Substitutions in a nanobody against an Acinetobacter DUF3828 protein

A tyrosine on a helix was the only aromatic residue at the site considered here, a patch of helices and strands on a DUF3828 domain-containing protein from Acinetobacter. Nothing was measured: all structures and binding effects were computational predictions.

Target sequence: MKKYLGLFLLLSSTHASAQTMYCVQTSRDLISELYRDYPVQSTKDLAGASRQVLRQYFDSHLVQLLLREQKCAAKVHGQCNLDFNILSNSQDVADDVAIRVLAANEHQAKLKVGEQILNFKMRMENNCMRIQDIEYQEIGRLKQILSRK

Starting nanobody: DVQLVESGGGLVQPGGSLRLSCAYSGSTYTDLPTDWYRQAPGKERELVAGIEYDVVASADSTNYADSVKGRFTISRDSAKNTVYLQMNSLKPEDTAVYYCNAQNWEDDTGENYWGQGTQVTVSS

Modelled complex:
């Protein structure tokens, strides 16, 4: 029945998914996409990614701060404020590092990544879940770190 | 501070079913590694089932004691802050107090939190 096949294709909404980039509704799903795309053992540099990539995970304000950090690093030909992996806060990460979720709700995703606690502050922006900030054990918040001069 | 409240226990005939609930009370923790244990009178407490969210797999990872595999199912409803144990095909040997346990790994010691337990009695 060709009439019903056309209707089913419209109901699948596959083109809406392709247009929205990562538009998930829960902090748990966003965290899973993030660590799947940027595993803790990976050499991929999320903090140095393009605006298009950064906006998949971070809210607009944090994206601006990360892009400002990139420009600062390029100007000084080195490190500016950011000298650690923002997803692990550890340089001794092994291949078998456990990622344990302690809390995941509309405002927060608190994780234990190896021996480090990362507290992702979450918000909805344009109907998509985004990371507003990351709080690291003992060194403070990513927004505060990125706002140094 | 994590507080756990078990419910759903009771008296059931062999071959029957029960669903236990473990609710996280007074806490924002919704996704801690959570286990069900049971203890029959005069016996040591034993692990029954466990659940932990696997970030990479984007799914809950579950495990079961051999004695309950295929009969019991552990699951999580994060919107309700609750972990469930669906118990089917119950046997008299399943008679015990069932406890839920959560492990808070915020520090390196993995602090354990226990509920007060719920009685399950399987009898003719």
């Amino acid at each position: 029945m060709k009439k019903y096949l056309g209707l089913f294709l419209l109901l699948s909404s596959t083109h809406a998914s392709a247009q929205t980039m990562y538009c998930v509704q829960t902090s748990r799903d966003l965290i899973s996409e993030l660590y799947r795309d940027y595993p803790v053992q990976s050499t991929k540099d999320l903090a140095g990614a393009s605006r298009q990539v950064l906006r998949q995970y971070f809210d607009s304000h944090l994206v601006q701060l990360l892009l400002r950090e990139q420009k600062c690093a390029a100007k000084v030909h080195g490190q500016c404020n950011l000298d650690f992996n923002i997803l692990s806060n550890s340089q001794d990460v092994a291949d078998d590092v456990a990622i344990r979720v302690l809390a995941a709700n509309e405002h927060q995703a608190k994780l234990k990544v190896g021996e480090q606690i990362l507290n992702f502050k979450m918000r909805m922006e344009n109907n998509c879940m985004r990371i507003q900030d990351i709080e690291y054990q003992e060194i403070g918040r990513l927004k505060q770190i990125l706002s140094r001069k | 501070d994590v507080q756990l409240v078990e419910s759903g226990g009771g008296l059931v005939q062999p071959g029957g079913s029960l669903r236990l609930s473990c609710a996280y009370s007074g806490s924002t923790y919704t996704d801690l590694p959570t286990d069900w244990y049971r203890q029959a009178p005069g016996k040591e407490r034993e692990l029954v089932a466990g659940i932990e969210y696997d970030v990479v797999a984007s799914a809950d990872s579950t495990n079961y004691a051999d004695s309950v595999k295929g009969r019991f199912t552990i699951s999580r409803d994060s919107a309700k802050n609750t972990v469930y144990l669906q118990m089917n095909s119950l046997k008299p040997e399943d008679t015990a107090v069932y406890y839920c346990n959560a492990q808070n790994w915020e520090d390196d010691t993995g602090e354990n939190y226990w509920g007060q337990g719920t009685q399950v009695t399987v009898s003719s």

Numbering ran sequentially along each chain, without an antibody scheme. Every substitution was in the binder, and each design was compared with the parent sequence, the best one up to that point.

The first design made D31K in CDR1 and E52Q in CDR2. The starting nanobody had no reliable placement on the target, so neither acidic residue had known contacts. After these substitutions, the binder was predicted to bind more loosely. It still lacked a dependable pose, leaving the decline unexplained.

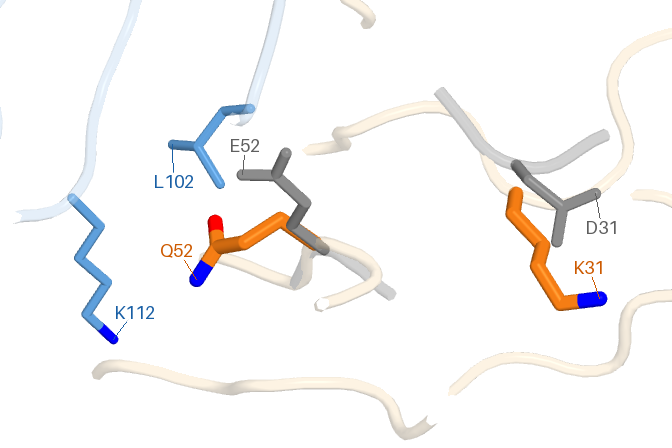
D31K and E52Q near target Leu102 and Lys112, with the old binder laid onto the new pose, old side chains gray, new ones orange and target residues blue. In every panel, a dashed line is a polar contact in that particular model; the text counts only contacts that most of the models share.

Y53K in CDR2 and D108Y in CDR3 also replaced residues with no assignable contacts. For binding to the target, the pair was predicted to be harmful. The placement remained too uncertain to suggest why.

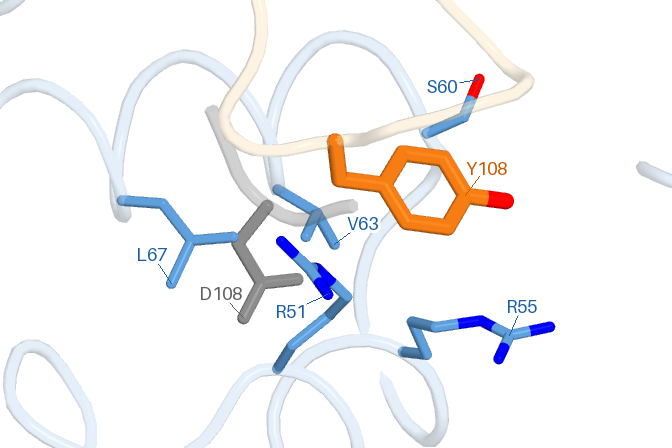
D108Y near target Arg51, Arg55, Ser60, Val63 and Leu67, with the old binder laid onto the new pose.

D31L in CDR1 was combined with V55S and A57W in CDR2, again at positions without established partners. Computed binding was weaker than that of the parent sequence. No trustworthy interface emerged to interpret, and the starting sequence remained the parent.

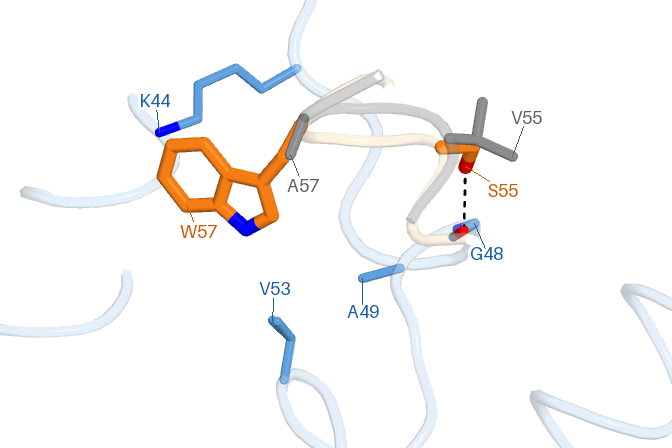
V55S and A57W near target Lys44, Gly48, Ala49 and Val53, with the old binder laid onto the new pose.

Next came L32F in CDR1 and S58A in CDR2, where the old residues likewise had no defined contacts. With these, the predicted hold on the target tightened greatly, and the design became the parent sequence. A credible pose appeared, with binder Phe32 against target Ala103 and binder Ala58 grazing target Ser32 and Arg36. Added nonpolar surface may have helped the loops settle, but neither substitution could be credited alone.

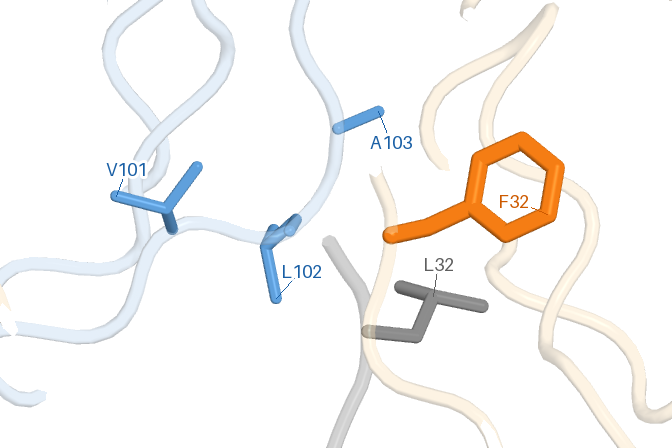
L32F beside target Val101, Leu102 and Ala103.

F32L and P33L changed neighbors in CDR1. Phe32 had rested on target Ala103, and Pro33 on target Arg100 and Leu102. Afterward, the binder was expected to bind far more loosely, and its pose became unreliable. Proline restricts the backbone, so its removal may have unsettled the loop, although this design did not separate the two changes.

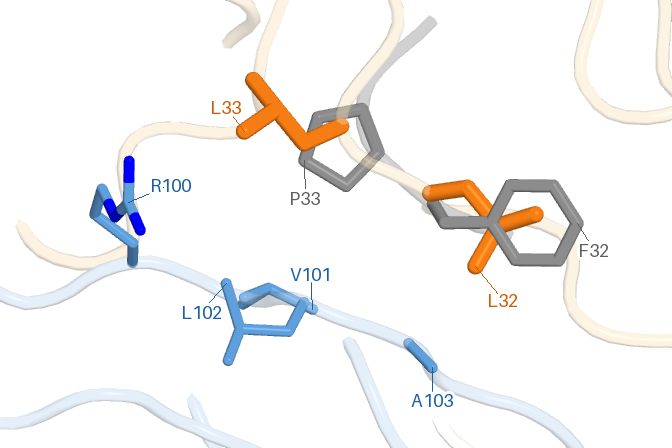
P33L and F32L beside target Arg100, Val101, Leu102 and Ala103.

Y29D in CDR1 was paired with D54N in CDR2. Tyr29 had lain against target Ala103, Ala104 and Gln108, hydrogen bonding to the last, while Asp54 only brushed target Ser32. The pair was predicted to be very harmful to binding, and no dependable pose remained. A short, charged aspartate would probably be a poor replacement for a ring covering alanines, though losing the charge at 54 might also have mattered.

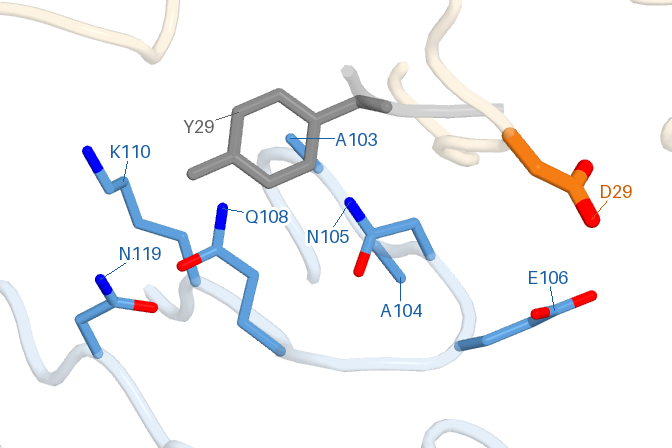
Y29D near target Ala103, Ala104, Asn105 and Gln108, with the variant laid onto the earlier design's pose.

Another design combined F32L, E52V and D108A across all three CDRs. Phe32 had touched target Ala103, Glu52 had formed a salt bridge with target Arg100, and Asp108 had paired with target Lys110 while contacting Ile117. Modelled binding was stronger than that of the parent sequence, and all three were carried forward. Leu32 still met Ala103, Val52 lay against Arg100, and Ala108 had no persistent partner. Binder Asp54 took over the salt bridge to Arg100, perhaps making Glu52 dispensable. Leucine was evidently acceptable at 32, which cast suspicion on P33L in the earlier pair.

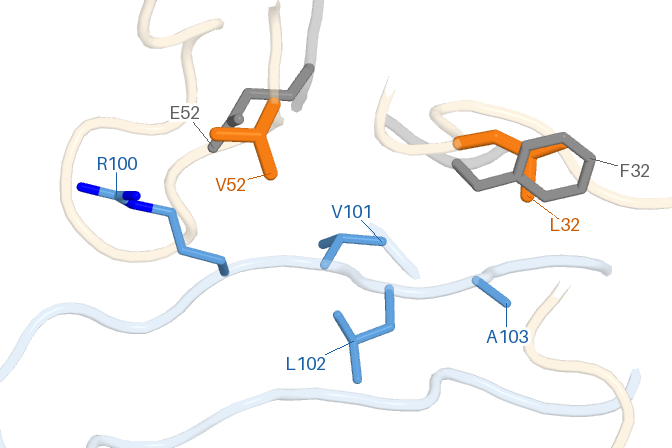
F32L and E52V beside target Arg100, Val101, Leu102 and Ala103.

Y29F, A58S and W105Y also spanned the three loops. Tyr29 had covered target Ala103, Ala104, Asn105 and Gln108, with its hydrogen bond to Gln108, and Ala58 had skimmed target Ser32 and Arg36. Trp105 had contacted target Leu102 and Ile117 and made a backbone hydrogen bond to Lys110. The predicted hold was essentially unchanged, so the parent sequence stayed. Phe29 kept the packing without the hydrogen bond, Ser58 remained peripheral, and Tyr105 lost only Ile117. The ring at 29 thus seemed more important than its hydroxyl.

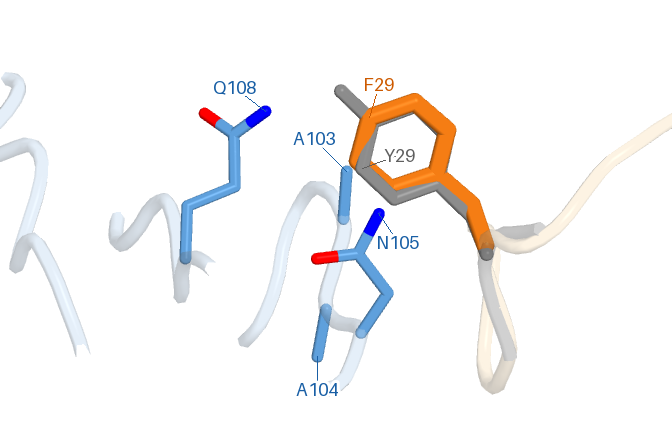
Y29F beside target Ala103, Ala104, Asn105 and Gln108.

L32M in CDR1 came with V55F and V56K in CDR2. Leu32 had touched target Ala103, and Val56 had grazed target Arg36 and Ile99. Val55 had nestled among target Ile31, Ser32, Tyr35, Ile99 and Leu111, its backbone hydrogen bonded to Ser32 and Ile99. After these substitutions, the binder was predicted to bind much more loosely and could no longer be placed reliably. Phenylalanine may have been too large for the valine's niche, and lysine may have been repelled by Arg36.

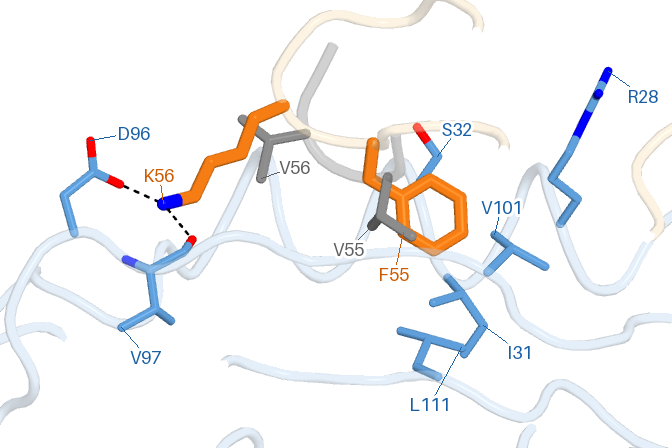
V55F and V56K near target Arg28, Ile31, Ser32, Val101 and Leu111.

T30S and D31G shortened adjacent CDR1 side chains. Thr30 had shared a main-chain hydrogen bond with target Ala104, and Asp31 a salt bridge with target Arg28. The pair was computed to be harmful to binding. Ser30 preserved the bond, whereas Gly31 made only glancing contact with target Arg28 and Val101. The missing charge pair was a plausible cause, as was glycine's flexibility.

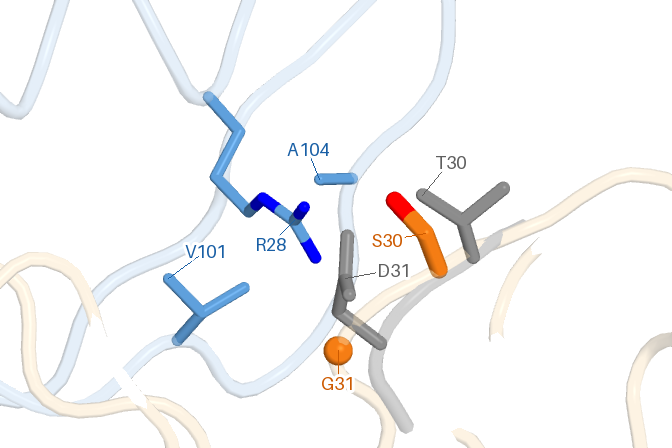
T30S and D31G beside target Arg28, Val101 and Ala104.

T30S was then combined with V56P in CDR2 and E111R in CDR3. Thr30 had bonded to the target's Ala104 backbone, Val56 had lightly touched target Arg36 and Ile99, and Glu111 had no lasting contact. Predicted binding was far weaker than that of the parent sequence. Ser30 now bonded to the backbone of target Leu102, and binder Tyr29 lost its hydrogen bond to target Gln108. Pro56 made a backbone hydrogen bond to Arg36, while Arg111 found no steady partner. CDR1 appeared to have slipped along the strand, though the substitution responsible was unclear.

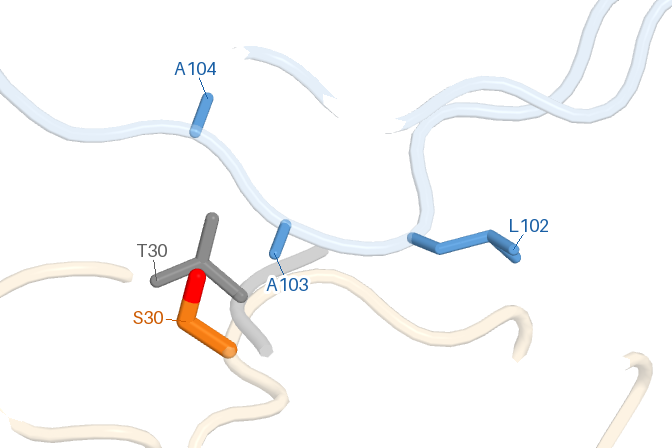
T30S beside target Leu102, Ala103 and Ala104, with the old binder laid onto the new pose.

T28D in CDR1 was paired with D107G in CDR3. Thr28 had hydrogen bonded to target Asn105, and Asp107 had just reached target Lys110. The modelled hold stayed about the same, and neither was adopted. Asp28 kept the bond and added packing on Asn105, while the Gly107 backbone bonded to Lys110. These gains were perhaps too small to matter, or were offset by a more mobile CDR3.

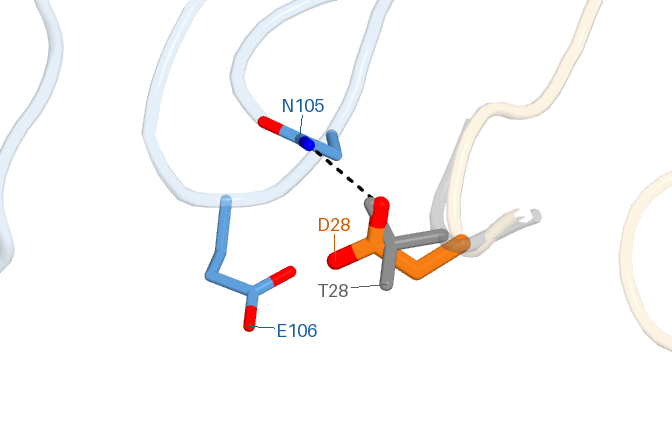
T28D beside target Asn105 and Glu106.

D31N in CDR1 and Y53R in CDR2 altered two partners of target Arg28. Asp31 had formed the salt bridge, while Tyr53 had lain against Arg28 and target Val101, pairing with the latter's backbone. After the change, the binder was expected to bind far more loosely, with no reliable pose. Removing a negative charge and adding a positive one beside an arginine probably made this patch repulsive.

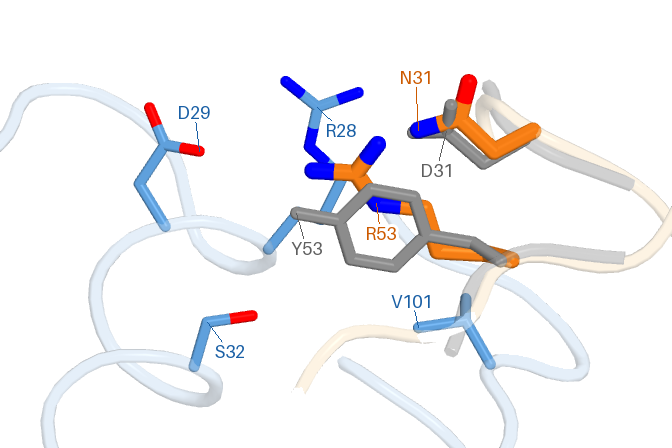
Y53R and D31N near target Arg28, Asp29, Ser32 and Val101, with the variant laid onto the earlier design's pose.

T28D and Y29F were brought together in CDR1. Thr28 had bonded to target Asn105, and Tyr29 had covered target Ala103 through Asn105 and Gln108, also bonding to Gln108. The pair was predicted to be beneficial and entered the parent sequence. Asp28 both bonded to and packed on Asn105, while Phe29 gave up the hydrogen bond but extended to target Lys110. Elsewhere, binder Thr30 gained a bond to the target's Ala104 backbone, Pro33 reached target Val101 and Val55 reached target Arg100, although Trp105 left target Leu102. Each substitution had appeared in a neutral design, so the gain may have come from the two reseating the loop together.

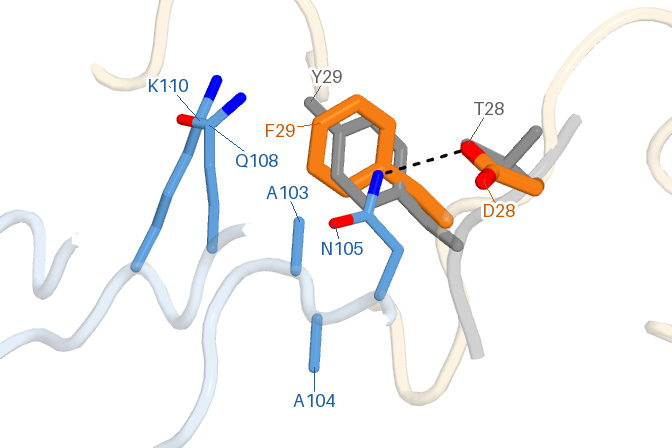
Y29F and T28D beside target Ala103, Ala104, Asn105, Gln108 and Lys110.

W105Y and D107G both fell in CDR3. Trp105 had made a backbone hydrogen bond to target Lys110, and Asp107 had no stable contact. Computed binding was weaker than that of the parent sequence. Both new residues bonded to Lys110 through their backbones, and Tyr105 touched target Leu102. However, binder Pro33, Val55 and Gln103 lost their packing on target Val101, Arg100 and Leu102, respectively, suggesting that local gains had cost a better overall fit.

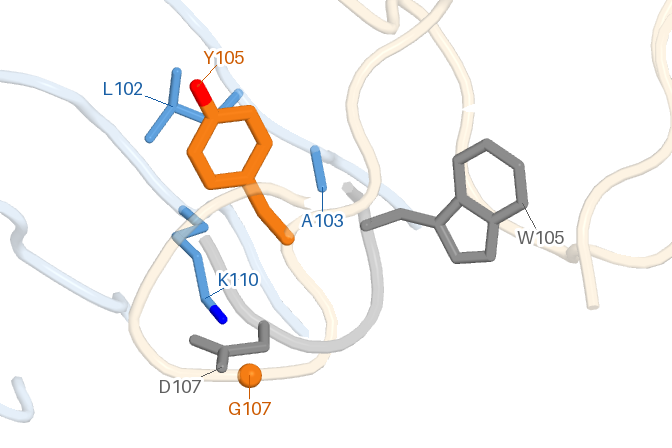
W105Y and D107G beside target Leu102, Ala103 and Lys110.

The best design overall carried T28D, Y29F, E52V, S58A and D108A. Its interface was modelled with confidence, and its predicted binding was far stronger than at the start.

Final nanobody: DVQLVESGGGLVQPGGSLRLSCAYSGSDFTDLPTDWYRQAPGKERELVAGIVYDVVAAADSTNYADSVKGRFTISRDSAKNTVYLQMNSLKPEDTAVYYCNAQNWEDATGENYWGQGTQVTVSS

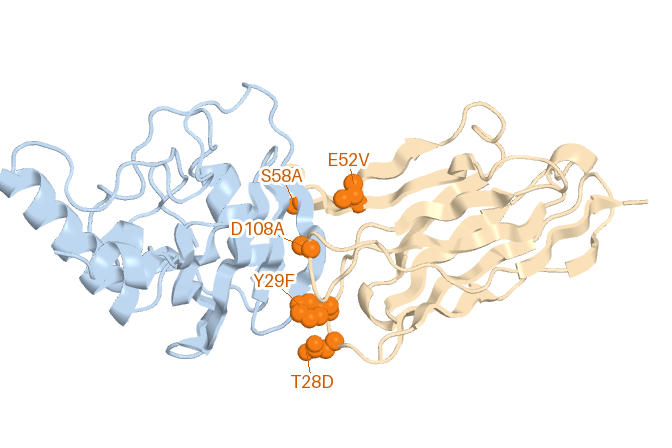
The whole final complex, with the target pale blue, the binder pale orange and side chains differing from the start as orange spheres.

The predictions favored a binder that followed the target strand from Ile99 to Asn105, with main-chain hydrogen bonds from binder Val55, Tyr53 and Thr30. In CDR1 they favored an aromatic ring at 29 over the target's alanines, ideally phenylalanine beside Asp28, an acid at 31 facing target Arg28, leucine or phenylalanine at 32, and proline at 33. In CDR2 they favored tyrosine at 53 against Arg28, a compact hydrophobe at 55 beside target Tyr35, and valine at 52 against target Arg100, with Asp54 retained nearby. CDR3 contributed through Gln103, Trp105 and Ala108, on target Leu102, Lys110 and Ile117, respectively.

Although no substitution was tested alone, the predictions argued against positive charge near target Arg28 or Arg36, bulk at binder position 55, and removing the ring at 29, the acid at 31 or the proline at 33. They also disfavored extra CDR3 contacts won at the expense of packing along the target strand.